# Designing a minibinder for a Leptospira anti-sigma factor antagonist

A binding site built from helices poses a mixed chemical problem. Its exposed hydrocarbon side chains offer surface to bury, but any polar groups covered along with them must give up their hydrogen bonds to water. A 64-residue minibinder faced such a site on an anti-sigma factor antagonist from Leptospira.

Target sequence: MSGKERVVISLNYEVLNGDHENLRAFLNSHLEGSPSLVVLDLQEVQVLTSIALGALVAFANRLRSQGTRLETVNVSPKLLEIIKIVSLDQTLGIR

Starting binder: SLKELRDFLLDLARNIVEQNQGSEVKAMRLERESDDDSRFRIILTDSDGREYVFKADLAKFLRQ

A model of the two together, with the target as the first chain:
Amino acid sequence: MSGKERVVISLNYEVLNGDHENLRAFLNSHLEGSPSLVVLDLQEVQVLTSIALGALVAFANRLRSQGTRLETVNVSPKLLEIIKIVSLDQTLGIR
Amino acid sequence: SLKELRDFLLDLARNIVEQNQGSEVKAMRLERESDDDSRFRIILTDSDGREYVFKADLAKFLRQ
């Protein structure tokens, strides 16, 4: 389908550490165009709370259930270490 | 610390289940998965009786 879109979601501490429902709404708002690929950009953060990381995983699982591909980029070394400890790197599409 | 990392991983597992399924986690337990005690499973049971298993490897934090 030549009309498929790639969407980049840039995440920062303000949205990630804010209200959980607000974070969920922020993520989901990027799906209105039915993109074929979603990219999470974590360049602005070094760590995540368990709540925020859990929200990203839930978002990833929703995308998988909808057939939407997910990639996560610019992940800090410290955060990547946590993700690998629990084997979530494939789930989050780490690049 | 090791305790803080373990608590973070338990909280993470709980949040993944609750945010993904919309159900409350009712029980949580840890089971060792290897003789060296660095690998373990976090086993969660939600309000619907479903079980979820998360594998973790803490070898980096158990080197003393």

All structures and binding outcomes here were computed, not measured. Each round applied a few changes to the working design, meaning the best binder so far.

## Round 1: Asp16 and Val56

With aspartate in place of Ile16 and valine in place of Ala56, the binder likely bound far more loosely. Ile16, on the binder's first helix, had rested against target Val57, while Ala56, on its third strand, had only grazed target Ile85 and Val86. The variant could not be placed reliably on the target. Burying a charge beside a valine was a plausible cause, though the larger residue at 56 may have contributed.

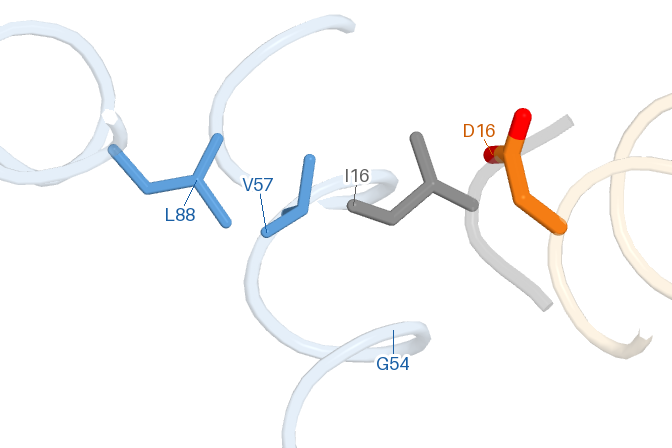
Aspartate in place of Ile16, with the old side chain in gray, the new one in orange, and target Gly54, Val57 and Leu88 in blue. In every panel, a dashed line is a polar contact in that particular model; the text counts only contacts that most of the models share.

## Round 2: Ile12 and Lys61

Isoleucine in place of Leu12 and lysine in place of Phe61 were predicted to preserve affinity. Ile12 kept leucine's contact with target Leu53 and added Ser50. On the binder's second helix, Lys61 lay against target Glu81, whereas phenylalanine had covered Ile85. Isoleucine is as large and oily as leucine, and lysine suits an acidic neighbor, which may explain the even trade. Neither change was kept.

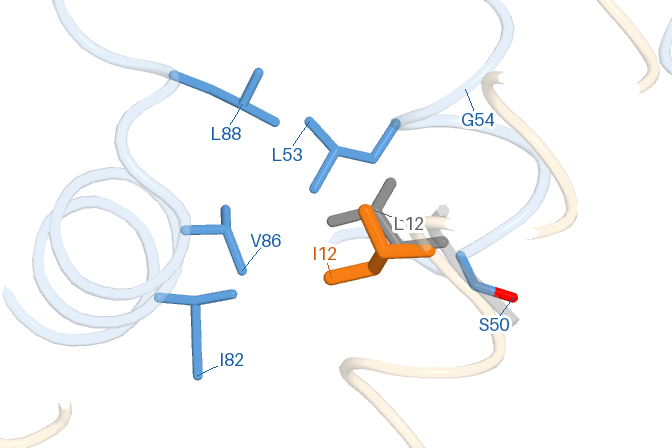
Isoleucine in place of Leu12, among target Ser50, Leu53, Ile82 and Val86.

## Round 3: Leu57, Gln58 and Gln60

The binder bearing leucine in place of Asp57 and glutamine in place of both Leu58 and Lys60 was modelled to engage the target less tightly than the working design. Position 57 kept its hydrogen bond to target Ile85, a link between the two backbones, and position 60 had no lasting contact before or after. Gln58, however, lost leucine's packing against target Ile85, so the missing hydrophobic cover was the likeliest cost.

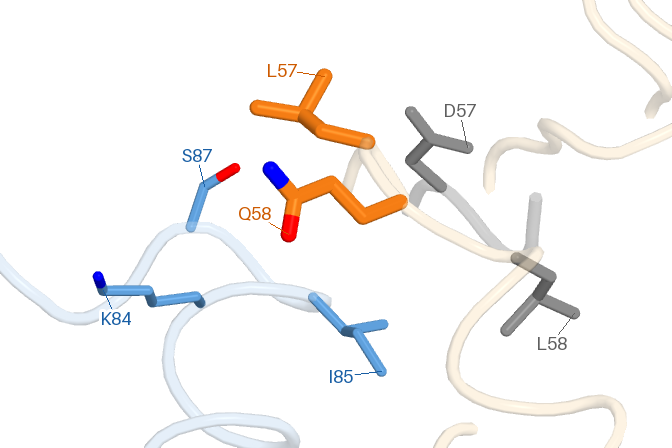
Leucine in place of Asp57 and glutamine in place of Leu58, beside target Lys84, Ile85 and Ser87.

## Round 4: Glu16 and Phe57

Relative to the working design, a variant with glutamate in place of Ile16 and phenylalanine in place of Asp57 was expected to bind far worse. No dependable complex emerged. Position 57 had already kept its backbone bond with a hydrophobic side chain, so suspicion fell mainly on placing another acid against target Val57.

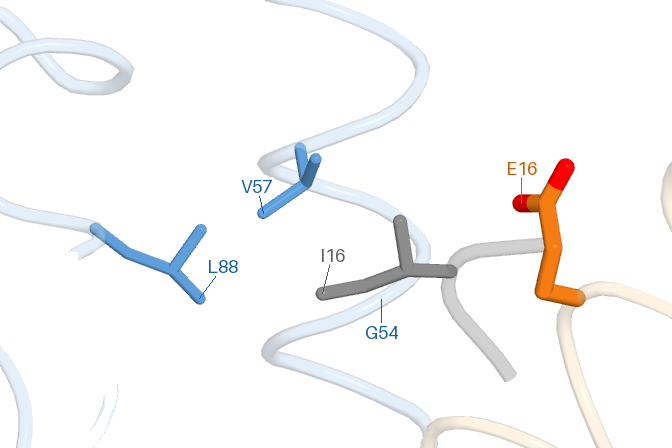
Glutamate in place of Ile16, near target Gly54, Val57 and Leu88.

## Round 5: Ser8 and Glu19

With serine in place of Phe8 and glutamate in place of Gln19, predicted binding suffered badly. Both sat on the first helix. Phe8 had spanned target Thr49, Ser50 and Ile82, and Gln19 had hydrogen-bonded to target His20 and the backbone of Ile51 and Ala55. The variant's position was uncertain, but either change could have hurt: serine cannot fill a ring's space, and charged glutamate cannot donate hydrogen bonds as glutamine does.

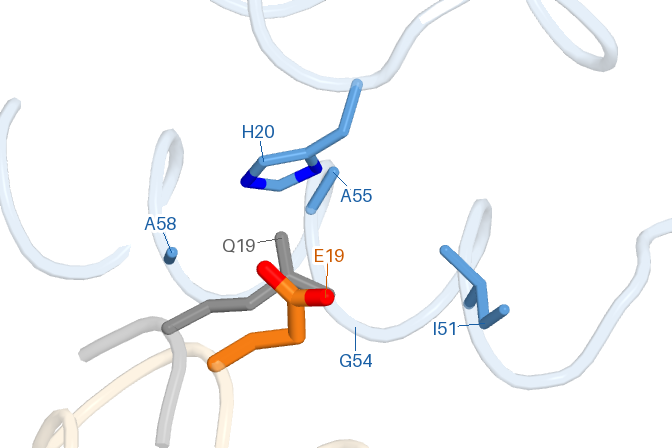
Glutamate in place of Gln19, near target His20, Ile51 and Ala55.

## Round 6: Tyr12, Tyr19 and Trp20

After receiving tyrosine in place of both Leu12 and Gln19, plus tryptophan in place of Asn20, the binder was predicted to hold on far more loosely. The old residues had packed against target Leu53 and hydrogen-bonded to target His20 and Asn61, respectively. No convincing arrangement replaced those contacts. Three bulky rings on one face may have kept the first helix from settling against the target.

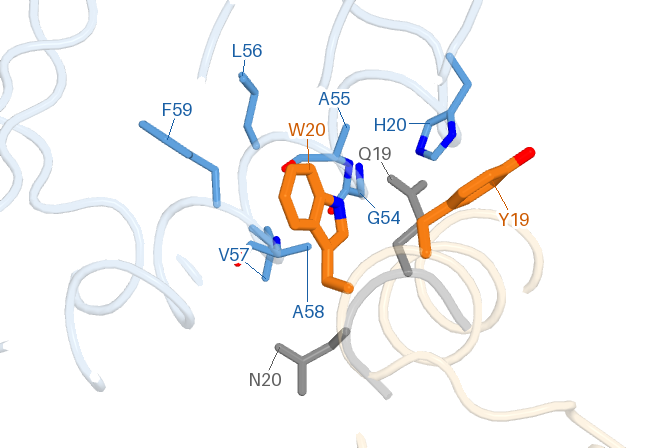
Tyrosine in place of Gln19 and tryptophan in place of Asn20, overlaid on the earlier design's pose near target His20, Ala55, Val57 and Ala58.

## Round 7: Tyr8 and Asn57

Tyrosine in place of Phe8 and asparagine in place of Asp57 were predicted to enhance affinity over the working design. Tyr8 retained the ring's contacts with target Thr49, Ser50 and Ile82, and also reached Leu48 in a target loop, packing against it and hydrogen-bonding to its backbone. Asn57 kept the backbone bond to target Ile85. Tyrosine's hydroxyl offered the most visible explanation, although removing aspartate's charge may also have helped. Both changes were carried forward.

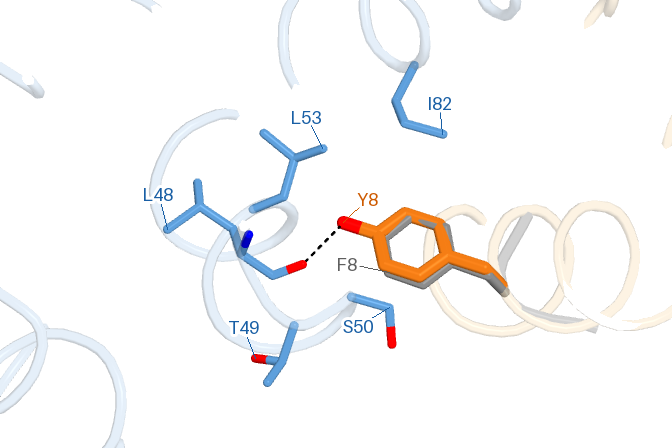
Tyrosine in place of Phe8, among target Leu48, Thr49, Ser50, Leu53 and Ile82.

## Round 8: Asn12, Ser15 and Ser20

The binder bearing asparagine in place of Leu12 and serine in place of both Asn15 and Asn20 was computed to engage the target far less tightly. In the updated working design, these three positions had touched target Leu53, Ile51 and Ala58, respectively. The variant had no trustworthy placement. A polar amide probably made a poor partner for target Leu53, and the short serines may have left gaps.

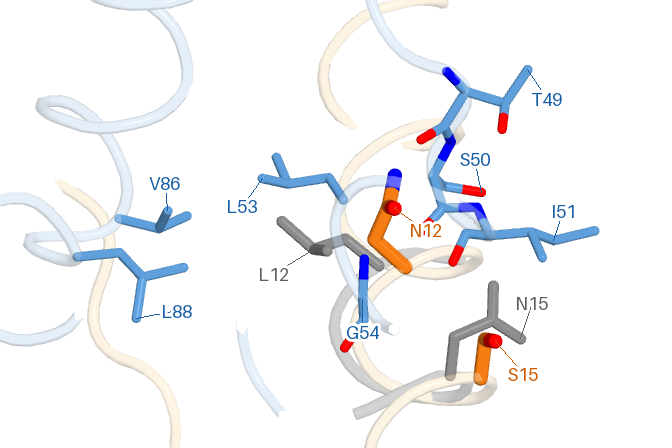
Asparagine in place of Leu12 and serine in place of Asn15, overlaid on the earlier design's pose near target Ser50, Ile51 and Leu53.

## Round 9: His15, Met19 and Thr20

Relative to the working design, histidine in place of Asn15, methionine in place of Gln19 and threonine in place of Asn20 gave far better predicted binding. His15 lay against target Ser50 as well as Ile51. Met19 gave up glutamine's hydrogen bonds and nestled against target His20, Ile51 and Ala55. Thr20 exchanged a contact with target Ala58 for packing and a hydrogen bond with target Asn61.

Flexible, nonpolar methionine may have suited that partly oily patch better than an amide, which is costly to strip of water. No variant isolated its contribution, though, and all three changes entered the working design together.

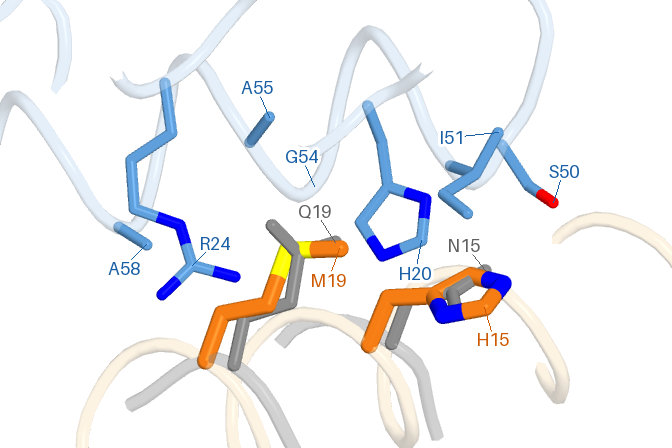
Methionine in place of Gln19 and histidine in place of Asn15, near target His20, Ser50, Ile51 and Ala55.

## Round 10: Glu7 and Tyr61

As for glutamate in place of Asp7 and tyrosine in place of Phe61, modelled binding was essentially unaffected. Neither acid at position 7 made a persistent contact. Tyr61 kept the ring against target Glu81 and Ile85 and added a hydrogen bond to that glutamate, perhaps merely replacing one that water could supply. The working design stayed as it was.

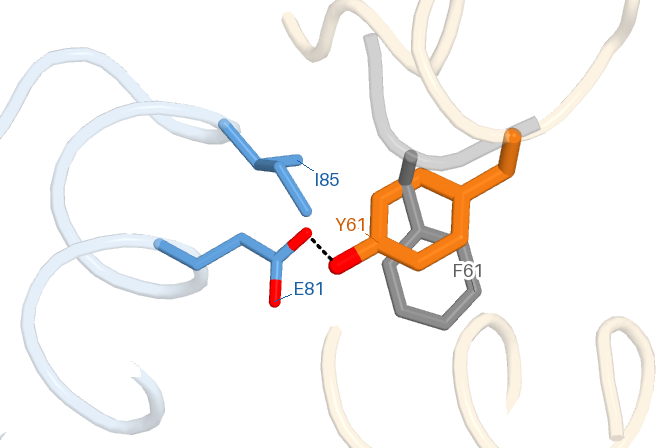
Tyrosine in place of Phe61, beside target Glu81 and Ile85.

## Round 11: Asn20 and Trp61

With asparagine in place of Thr20 and tryptophan in place of Phe61, the binder was expected to bind about as before. Asn20 matched threonine's contacts with target Asn61, Trp61 still covered target Glu81 and Ile85, and binder Met19 additionally reached target Ala58. Restoring asparagine at no evident cost suggested that threonine had not been the main source of the gain in round 9. Neither change was adopted.

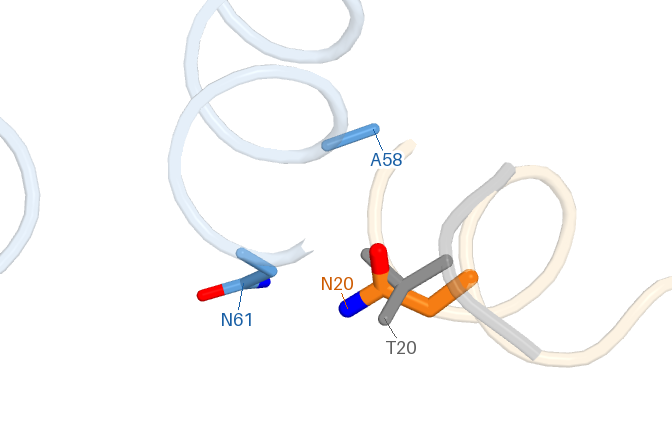
Asparagine in place of Thr20, beside target Ala58 and Asn61.

## Round 12: His12, Trp15 and Met55

Histidine in place of Leu12, tryptophan in place of His15 and methionine in place of Lys55 were predicted to reduce affinity sharply, and the geometry of the complex was left unresolved. Lys55, on the third strand, had only brushed target Ile85 and Val86. The likelier problems were a polar ring facing target Leu53 and a much larger ring crowding target Ser50 and Ile51.

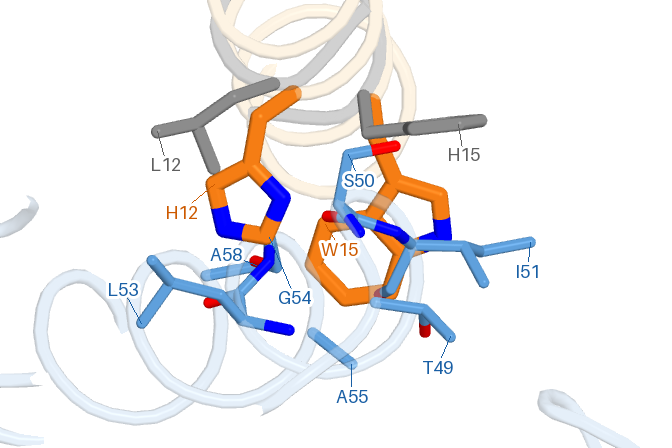
Histidine in place of Leu12 and tryptophan in place of His15, overlaid on the earlier design's pose near target Ser50, Ile51 and Leu53.

## Round 13: Phe8, His11 and Lys16

The binder bearing phenylalanine in place of Tyr8, histidine in place of Asp11 and lysine in place of Ile16 was modelled to engage far less tightly, with no reliable fit. Phenylalanine lacked the hydroxyl for bonding to target Leu48 but had served in the starting design, and Asp11 had scarcely reached target Ser50. That pointed toward Lys16, suggesting that positive charge suited target Val57 no better than negative charge had.

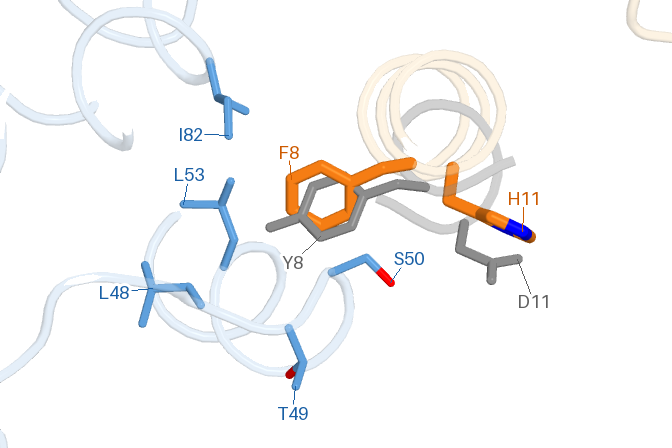
Phenylalanine in place of Tyr8 and histidine in place of Asp11, near target Leu48, Thr49, Ser50 and Ile82.

## Round 14: Trp56 and Trp61

Relative to the working design, tryptophan in place of both Ala56 and Phe61 gave far worse computed binding. The contacts did not explain this: Trp56 packed against target Val86, Trp61 retained target Glu81 and Ile85, and the first helix even gained contacts. Since Trp61 had been tolerated in round 11, the bulk at position 56 was the stronger suspect.

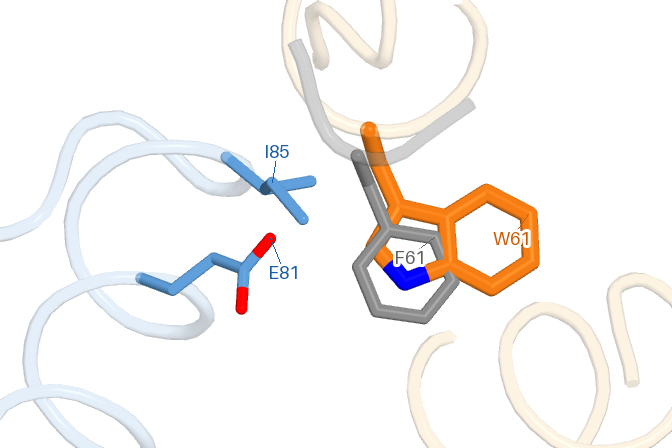
Tryptophan in place of Phe61, beside target Glu81 and Ile85.

## Round 15: His12 and Asn64

With histidine in place of Leu12 and asparagine in place of Gln64, predicted binding suffered severely, and no clear docking arrangement remained. Gln64, at the binder's tail, had only skimmed target Glu81. Its replacement was mild, which strengthened the inference that target Leu53 was best met by an aliphatic side chain at position 12.

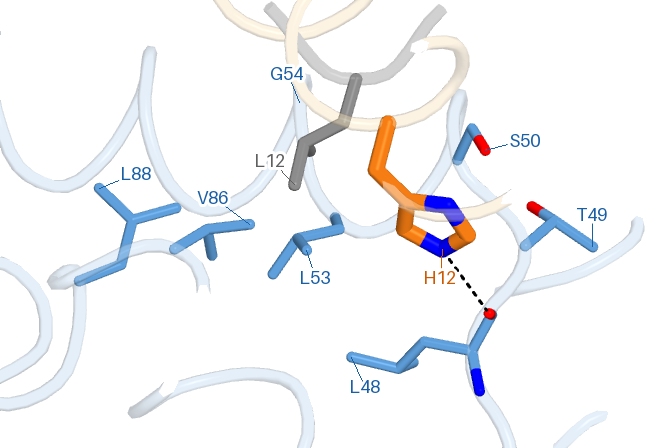
Histidine in place of Leu12, among target Ser50, Leu53, Val86 and Leu88.

## Round 16: Val8 and Ile61

After taking valine in place of Tyr8 and isoleucine in place of Phe61, the binder was expected to bind far more loosely and could not be positioned with confidence. Position 61 had accepted lysine, tyrosine and tryptophan, so Val8 was probably the greater liability. Valine had neither a ring to span target Thr49, Ser50 and Ile82 nor a hydroxyl for the backbone of target Leu48.

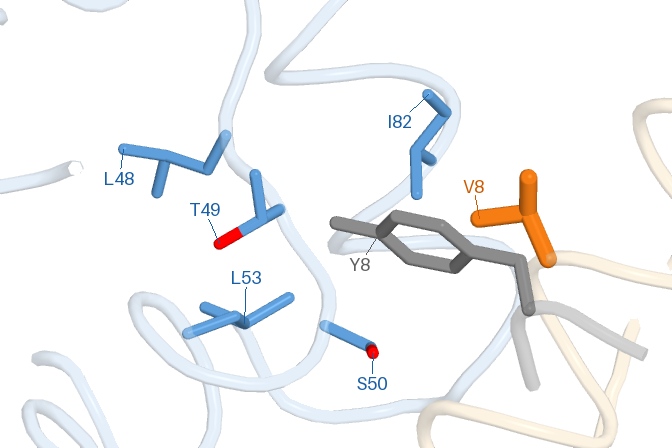
Valine in place of Tyr8, near target Leu48, Thr49, Ser50 and Ile82.

## The resulting design

The best design came from round 9 and was predicted to bind far better than the start, with a confidently modelled interface. It carried Tyr8 and Asn57 from round 7, along with His15, Met19 and Thr20.

Final binder: SLKELRDYLLDLARHIVEMTQGSEVKAMRLERESDDDSRFRIILTDSDGREYVFKANLAKFLRQ

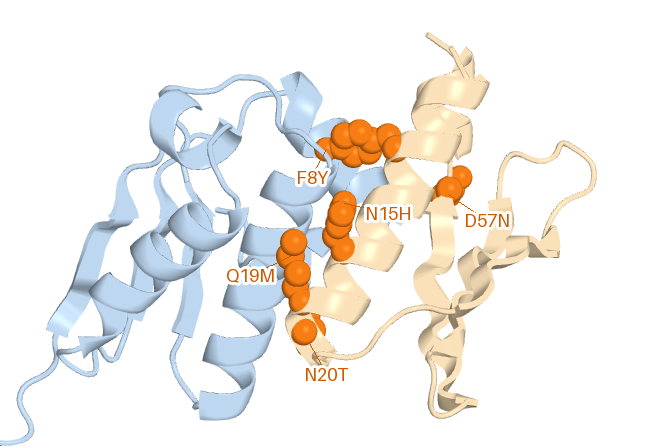
The final complex, with the target in pale blue, the binder in pale orange and the side chains that differ from the start as orange spheres.

## What this target wants from a binder

The predictions favored a largely hydrophobic face on the binder's first helix. That meant an aromatic ring at position 8, preferably tyrosine reaching the backbone of target Leu48, leucine or isoleucine at 12 against target Leu53, and isoleucine at 16 against target Val57. Histidine at 15 and methionine at 19 belonged to the best combination around target Ile51, with either threonine or asparagine at 20 bonding to target Asn61.

A second group of contacts surrounded target Ile85: packing from binder Leu9 (never varied), Leu58 and Phe61, and a backbone hydrogen bond from position 57. Position 58 appeared to prefer a hydrophobic side chain, while 61 was permissive.

The predictions disfavored variants with charge at 16, polar or aromatic residues at 12, small residues at 8, glutamate or tyrosine at 19, or added bulk at 56. Because changes always came in groups, each of these preferences remained an inference, firmest at positions 12 and 16, where several rounds agreed.